Review of a minibinder series against a Leifsonia YbjN domain-containing protein

The starting design was a 72-residue helical minibinder with no settled position on its modelled target, a YbjN domain-containing protein from Leifsonia. All structures and effects described here came from computational prediction, and none was measured.

Target sequence, possibly one domain of the full protein: MTTADPPAADAVSAFLDDYAQQRPEAARFARLLLDDGSRVVSAWGPEQMAVWHLEVQRGGMLVMFHSERGYAEWPRIVRSSVPGPHWDEYRPIGLAVFAWARAHGVPFRLDGPDDFDHDLEAYGLDALDWLDRVGDAPLQRVYQAWIDHRLARGARDESRQRSHAVAAMEAAAGGGHVGN

Starting binder sequence: MTPDEAFDYLEDNLEDDDAKDEFRFIFRYYYVKKGMEVSEAIIKALEDLIETYPGLPNAEEILQFVKENLGS

Each round mutated the current lead, meaning the best-ranked binder up to that point, and was judged against it.

Round 1. Methionine was put in place of Phe25 in the binder's second helix, exchanging an aromatic ring of uncertain contacts for a flexible nonpolar chain. The mutation was predicted to be harmless but no help, and the starting design remained the current lead. The variant could not be placed reliably either, so no structural explanation was available.

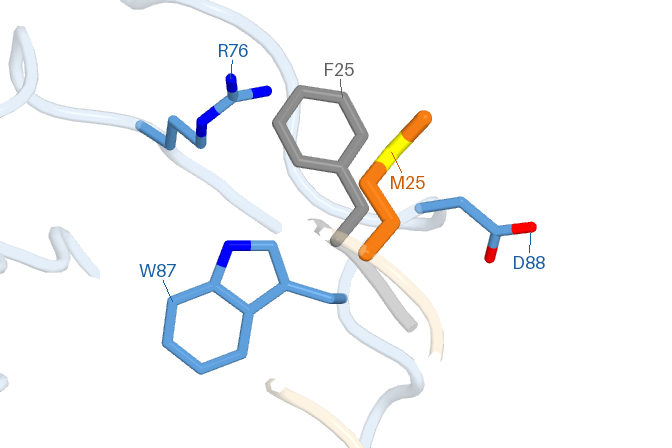
Methionine (orange) in place of binder Phe25 (gray), with target Arg76, Trp87 and Asp88 in blue. The close-ups each come from a single predicted structure, whose polar contacts are dashed; the text goes by what most predictions agree on, which may be fewer bonds.

Round 2. The binder received glutamine in place of Asp8 in the first helix and leucine in place of Val32 in the second; neither old residue had established partners. The pair ranked worse and was dropped. One mutation removed a charge and the other added nonpolar bulk, but with the placement still uncertain, neither could be singled out.

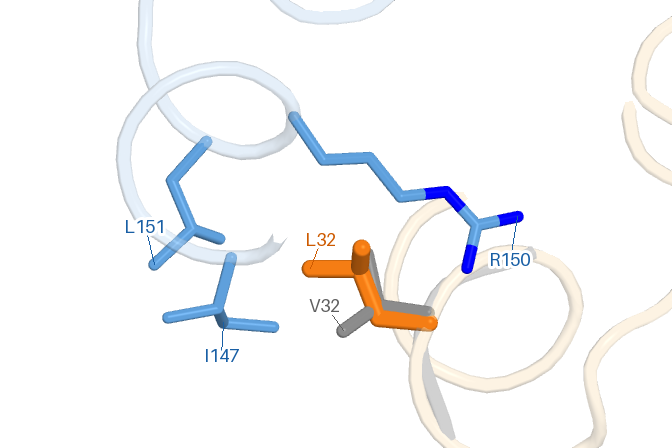
Leucine in place of binder Val32, with the old binder overlaid on the new pose beside target Ile147, Arg150 and Leu151.

Round 3. Phenylalanine went in place of Tyr29, removing a hydroxyl from a second-helix residue whose contacts were undefined. Predicted binding was far stronger, and the variant became the current lead. The binder now took a definite position, with its Phe29 against target Pro85, His86, Trp87 and Tyr90. This cluster of rings probably suited a plain phenyl group because burying a hydroxyl without a hydrogen-bond partner is costly.

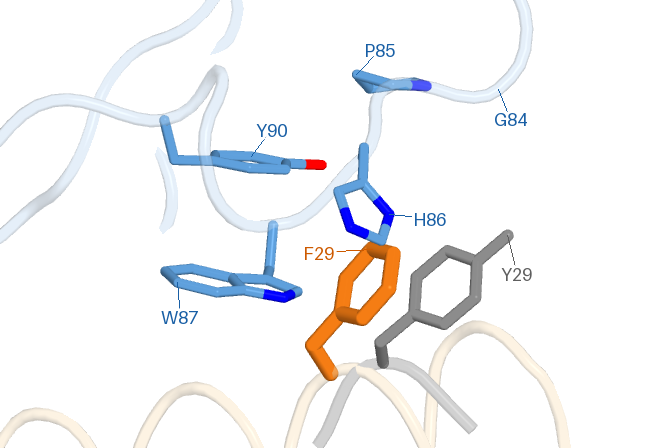
Phenylalanine in place of binder Tyr29, with target Pro85, His86, Trp87 and Tyr90.

Round 4. This round combined tryptophan in place of Arg24 in the second helix with leucine in place of Asp48 in the third. The arginine had formed a salt bridge with target Glu68 and lain against Tyr71, near the like-charged Arg69; the aspartate had hydrogen-bonded to target Trp87. The variant ranked far worse and was discarded. It had no dependable position, plausibly because polar anchors were lost, though this round alone could not apportion the effect.

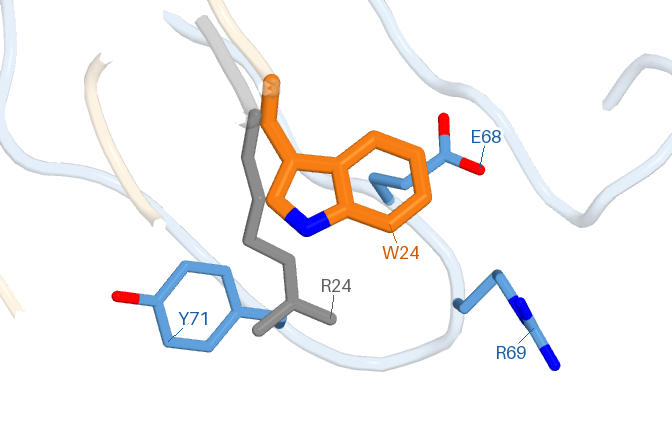
Tryptophan in place of binder Arg24, with target Glu68, Arg69 and Tyr71.

Round 5. Tyrosine was tried in place of Phe25, whose ring sat among target His66, Arg76, Trp87 and Tyr90 in the current lead. The mutation was predicted to impair binding severely and was not kept. The complex lost its defined arrangement. As at binder position 29, the surroundings may have been too enclosed to accommodate a hydroxyl.

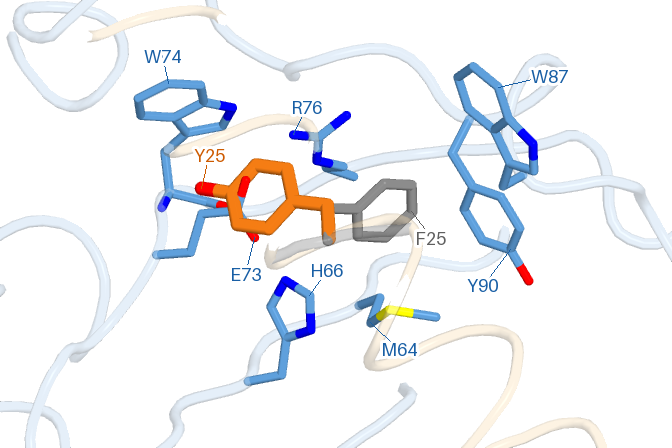
Tyrosine in place of binder Phe25, overlaid on the earlier pose with target His66, Arg76, Trp87 and Tyr90.

Round 6. The first helix took tyrosine in place of Phe7, which had rested on target Met49 and Glu68. This variant was predicted to bind worse, leaving the current lead unchanged. The tyrosine kept both partners and also reached target Arg69, which gained a backbone hydrogen bond with binder Asp4. These apparently favorable contacts did not explain the decline.

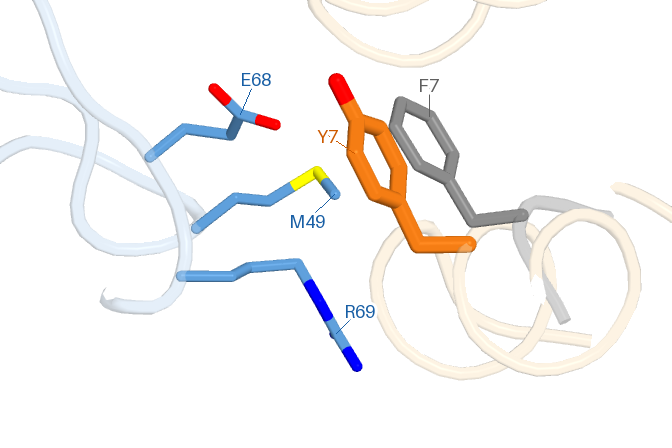
Tyrosine in place of binder Phe7, with target Met49, Glu68 and Arg69.

Round 7. Two second-helix mutations came together: aspartate in place of Phe25 and threonine in place of Tyr31. The phenylalanine had contacted target His66, Arg76, Trp87 and Tyr90, and the tyrosine target Val51. Predicted binding was far weaker, and both were dropped. No reliable placement remained. A carboxylate in a largely aromatic site was a likely liability, although losing the tyrosine ring could also have contributed.

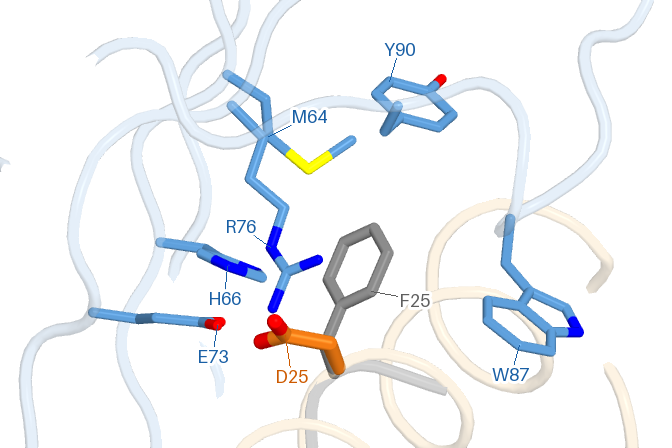
Aspartate in place of binder Phe25, overlaid on the earlier pose with target His66, Arg76, Trp87 and Tyr90.

Round 8. Tyrosine was put in place of Arg28, a second-helix residue that had hydrogen-bonded to target His66 and formed salt bridges with Glu68 and Glu73. The variant ranked about the same, so the current lead kept its arginine. The tyrosine hydrogen-bonded to target His53 and lay against Met64 and His66, while binder Arg24 picked up the bridge to target Glu73. The new interactions may have roughly repaid those given up.

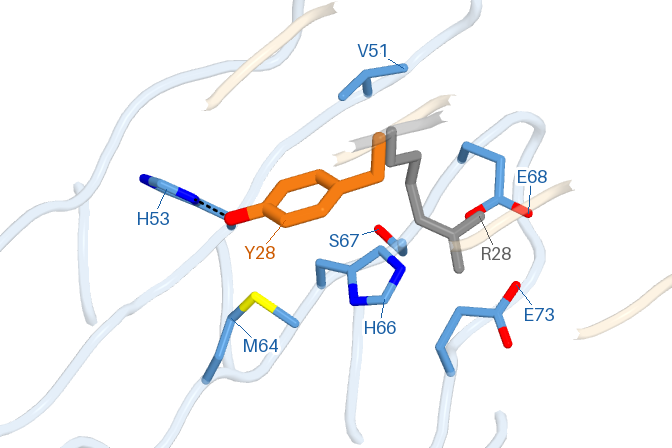
Tyrosine in place of binder Arg28, with target His53, Met64, His66, Glu68 and Glu73.

Round 9. The binder was given asparagine in place of Tyr31, which had leaned on target Val51. This was predicted to be very harmful and was not carried forward. Asparagine found no lasting partner, and despite gains elsewhere, binder Phe29, Val32 and Lys33 lost contact with target Tyr90, His53 and Met64, respectively. The large ring probably helped seat this end of the second helix.

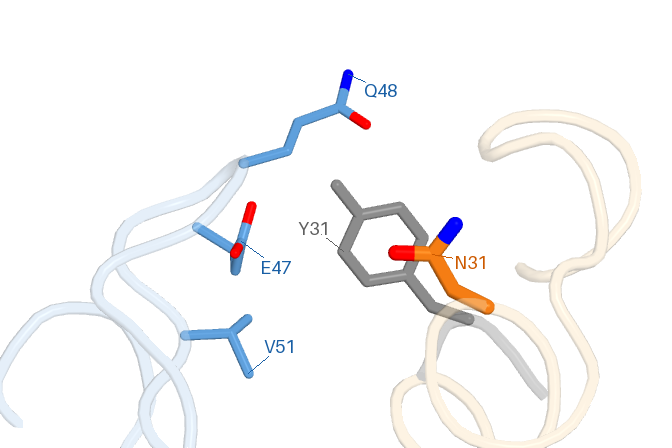
Asparagine in place of binder Tyr31, with target Glu47, Gln48 and Val51.

Round 10. Leucine in place of Asp4 in the first helix was paired with arginine in place of Pro57 in a loop. The aspartate had made a salt bridge with target Arg69, whereas the proline had only grazed target Arg156. The pair ranked far worse and was set aside. Both new side chains merely brushed the target, and binder Asp8 also lost its bridge to target Arg69. Losing these charge pairs was a plausible cause, but replacing a rigid proline may have mattered too.

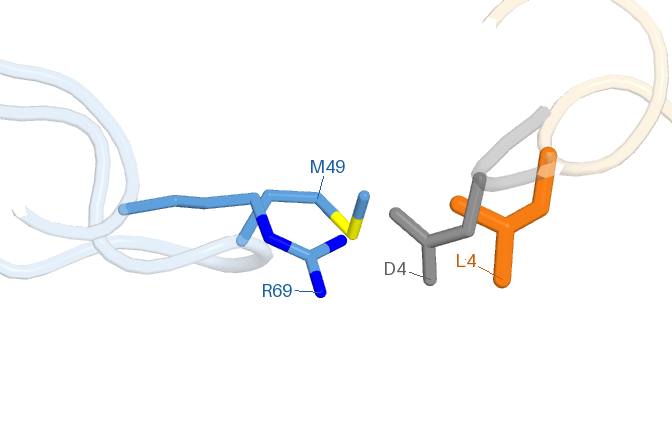
Leucine in place of binder Asp4, with target Met49 and Arg69.

Round 11. Asparagine went in place of Arg24, the binder residue that paired with target Glu68 and touched Tyr71. The variant was predicted to bind far worse, and the current lead stood. No trustworthy contacts could be read from the model. A short, neutral amide presumably lacked both the reach and the charge to stand in for arginine.

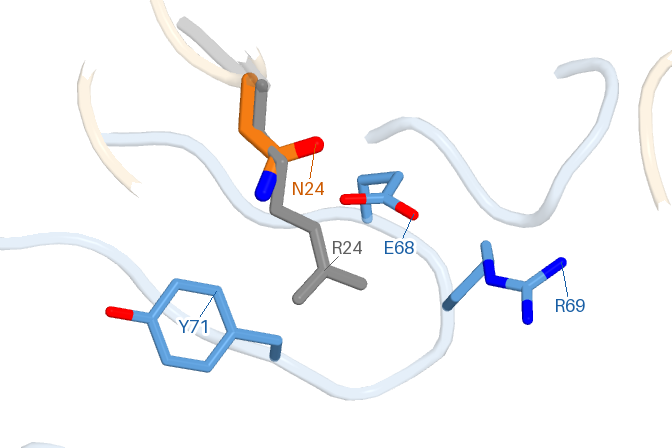
Asparagine in place of binder Arg24, overlaid on the earlier pose with target Glu68, Arg69 and Tyr71.

Round 12. Tryptophan in place of Arg24 was next tested alone, again replacing the partner of target Glu68 and Tyr71. Predicted binding was much weaker, and the mutation was rejected. The binder had no settled position, suggesting that bulk could not substitute for the salt bridge. This mutation was therefore sufficient for a loss like that in round 4, leaving the effect of leucine at binder position 48 unknown.

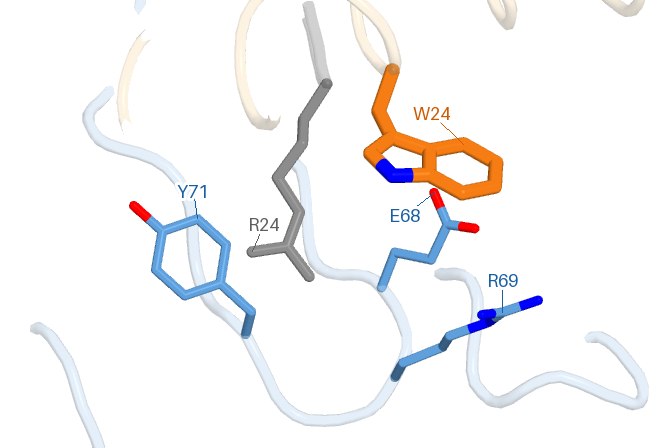
Tryptophan in place of binder Arg24, beside target Glu68, Arg69 and Tyr71.

Round 13. Methionine was introduced in place of Phe29, which had nestled against target Pro85, His86, Trp87 and Tyr90. It ranked worse, so phenylalanine stayed. Methionine retained target Trp87 and Tyr90 and reached Met64, but gave up Pro85 and His86. A flat, nonpolar ring seemed to fit this stretch better than either a flexible chain or the original tyrosine.

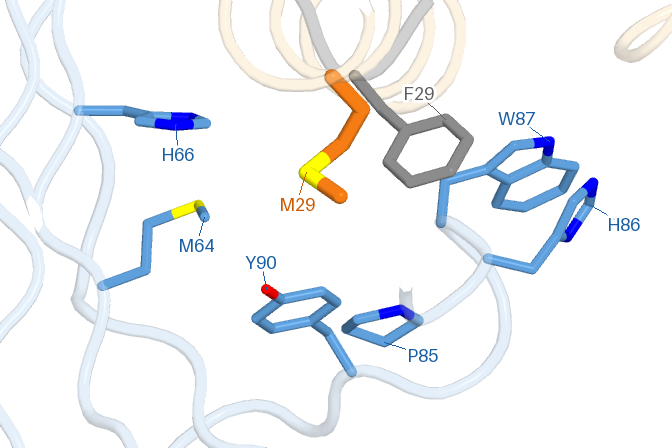
Methionine in place of binder Phe29, with target Met64, Pro85, His86, Trp87 and Tyr90.

Round 14. Lysine went in place of both Glu15, a binder loop residue with no consistent target contact, and Thr52, a third-helix residue touching target Trp87. Together they were predicted to improve binding, and both entered the current lead. Binder Lys15 also lacked a steady partner, while Lys52 kept the contact with target Trp87 and hydrogen-bonded to Tyr143, despite the nearby positive charge of target Arg91. The longer reach at position 52 was a plausible explanation, but neither mutation was tested alone.

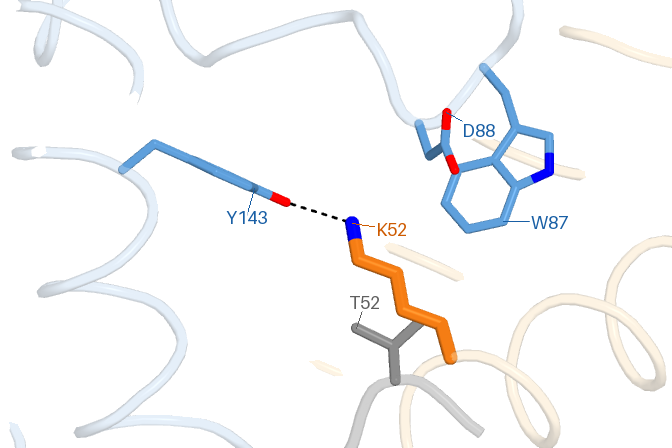
Lysine in place of binder Thr52, with target Trp87, Asp88 and Tyr143.

Round 15. Tyrosine in place of Arg28 was tried on the updated lead, where the arginine still engaged target His66, Glu68 and Glu73. This time it was predicted to be harmful and was left out. The ring met target His53, Met64 and His66 as in round 8, but binder Phe7, Asp21 and Glu22 lost interactions with target Glu68, Tyr71 and Arg76, respectively. The tyrosine's own contacts did not explain the different outcome, which suggested a dependence on the surrounding sequence.

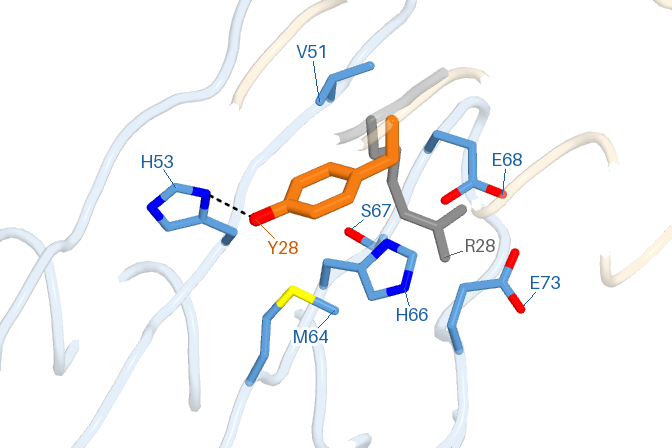
Tyrosine in place of binder Arg28, beside target His53, Met64, His66, Glu68 and Glu73.

Round 16. Valine was put in place of Arg28, removing the same hydrogen bond to target His66 and salt bridges to Glu68 and Glu73. The variant ranked better and became the current lead. Valine fitted against target Val51, His66 and Glu68, and binder Arg24 now bridged both target glutamates. That added bridge and the losses elsewhere had also appeared in round 15, so the advantage more likely lay in the fit of a compact nonpolar side chain beside target Val51.

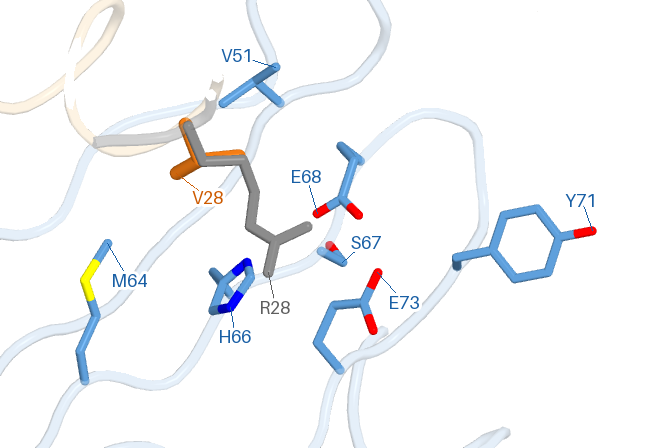
Valine in place of binder Arg28, with target Val51, His66, Glu68 and Glu73.

Round 17. Serine in place of Arg24 was combined with tryptophan in place of Val32. The arginine had bridged target Glu68 and Glu73, and the valine had touched target Trp44 and His53. Predicted binding was weaker, and neither mutation was kept. Serine hydrogen-bonded to both glutamates, while tryptophan met the same partners as valine. Neutral hydrogen bonds may have been a poor exchange for salt bridges, though the tryptophan's share could not be separated.

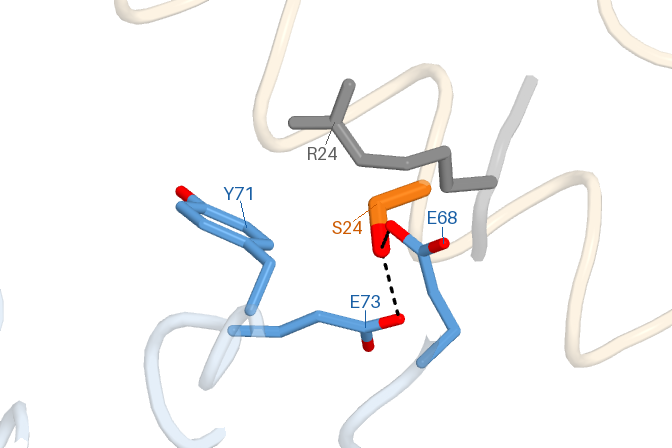
Serine in place of binder Arg24, with target Glu68, Tyr71 and Glu73.

The best design overall came from round 16 and ranked far better than the start, with a confidently modelled interface. It carried lysine in place of Glu15, valine in place of Arg28, phenylalanine in place of Tyr29 and lysine in place of Thr52.

Final binder sequence: MTPDEAFDYLEDNLKDDDAKDEFRFIFVFYYVKKGMEVSEAIIKALEDLIEKYPGLPNAEEILQFVKENLGS

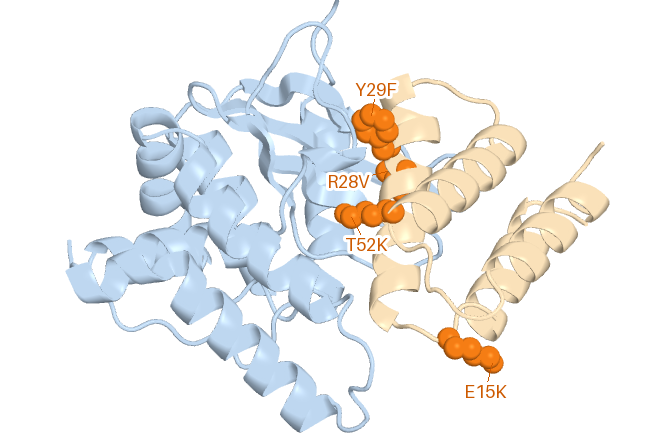
The whole final complex, with the target pale blue, the binder pale orange and side chains that differ from the start as orange spheres.

The predictions favored a nonpolar center on the binder's second helix. Phenylalanines at positions 25 and 29 shared target Trp87 and Tyr90, while a compact valine at 28 and a large tyrosine at 31 covered target Val51. Around that center they favored complementary charges: binder Arg24 facing target Glu68 and Glu73 and, on less direct evidence, binder Asp4 and Asp8 facing target Arg69. On the third helix, binder Asp48 hydrogen-bonded to target Trp87, and binder Lys52, favored together with Lys15, reached target Asp88 and Tyr143 in the final model.

The predictions argued against tyrosine at binder positions 7, 25 and 29, methionine at 29, a short polar residue at 31 and removal of the positive charge at 24. Tyrosine at 28 offered no gain, whereas the smaller valine was preferred even to an arginine that made salt bridges.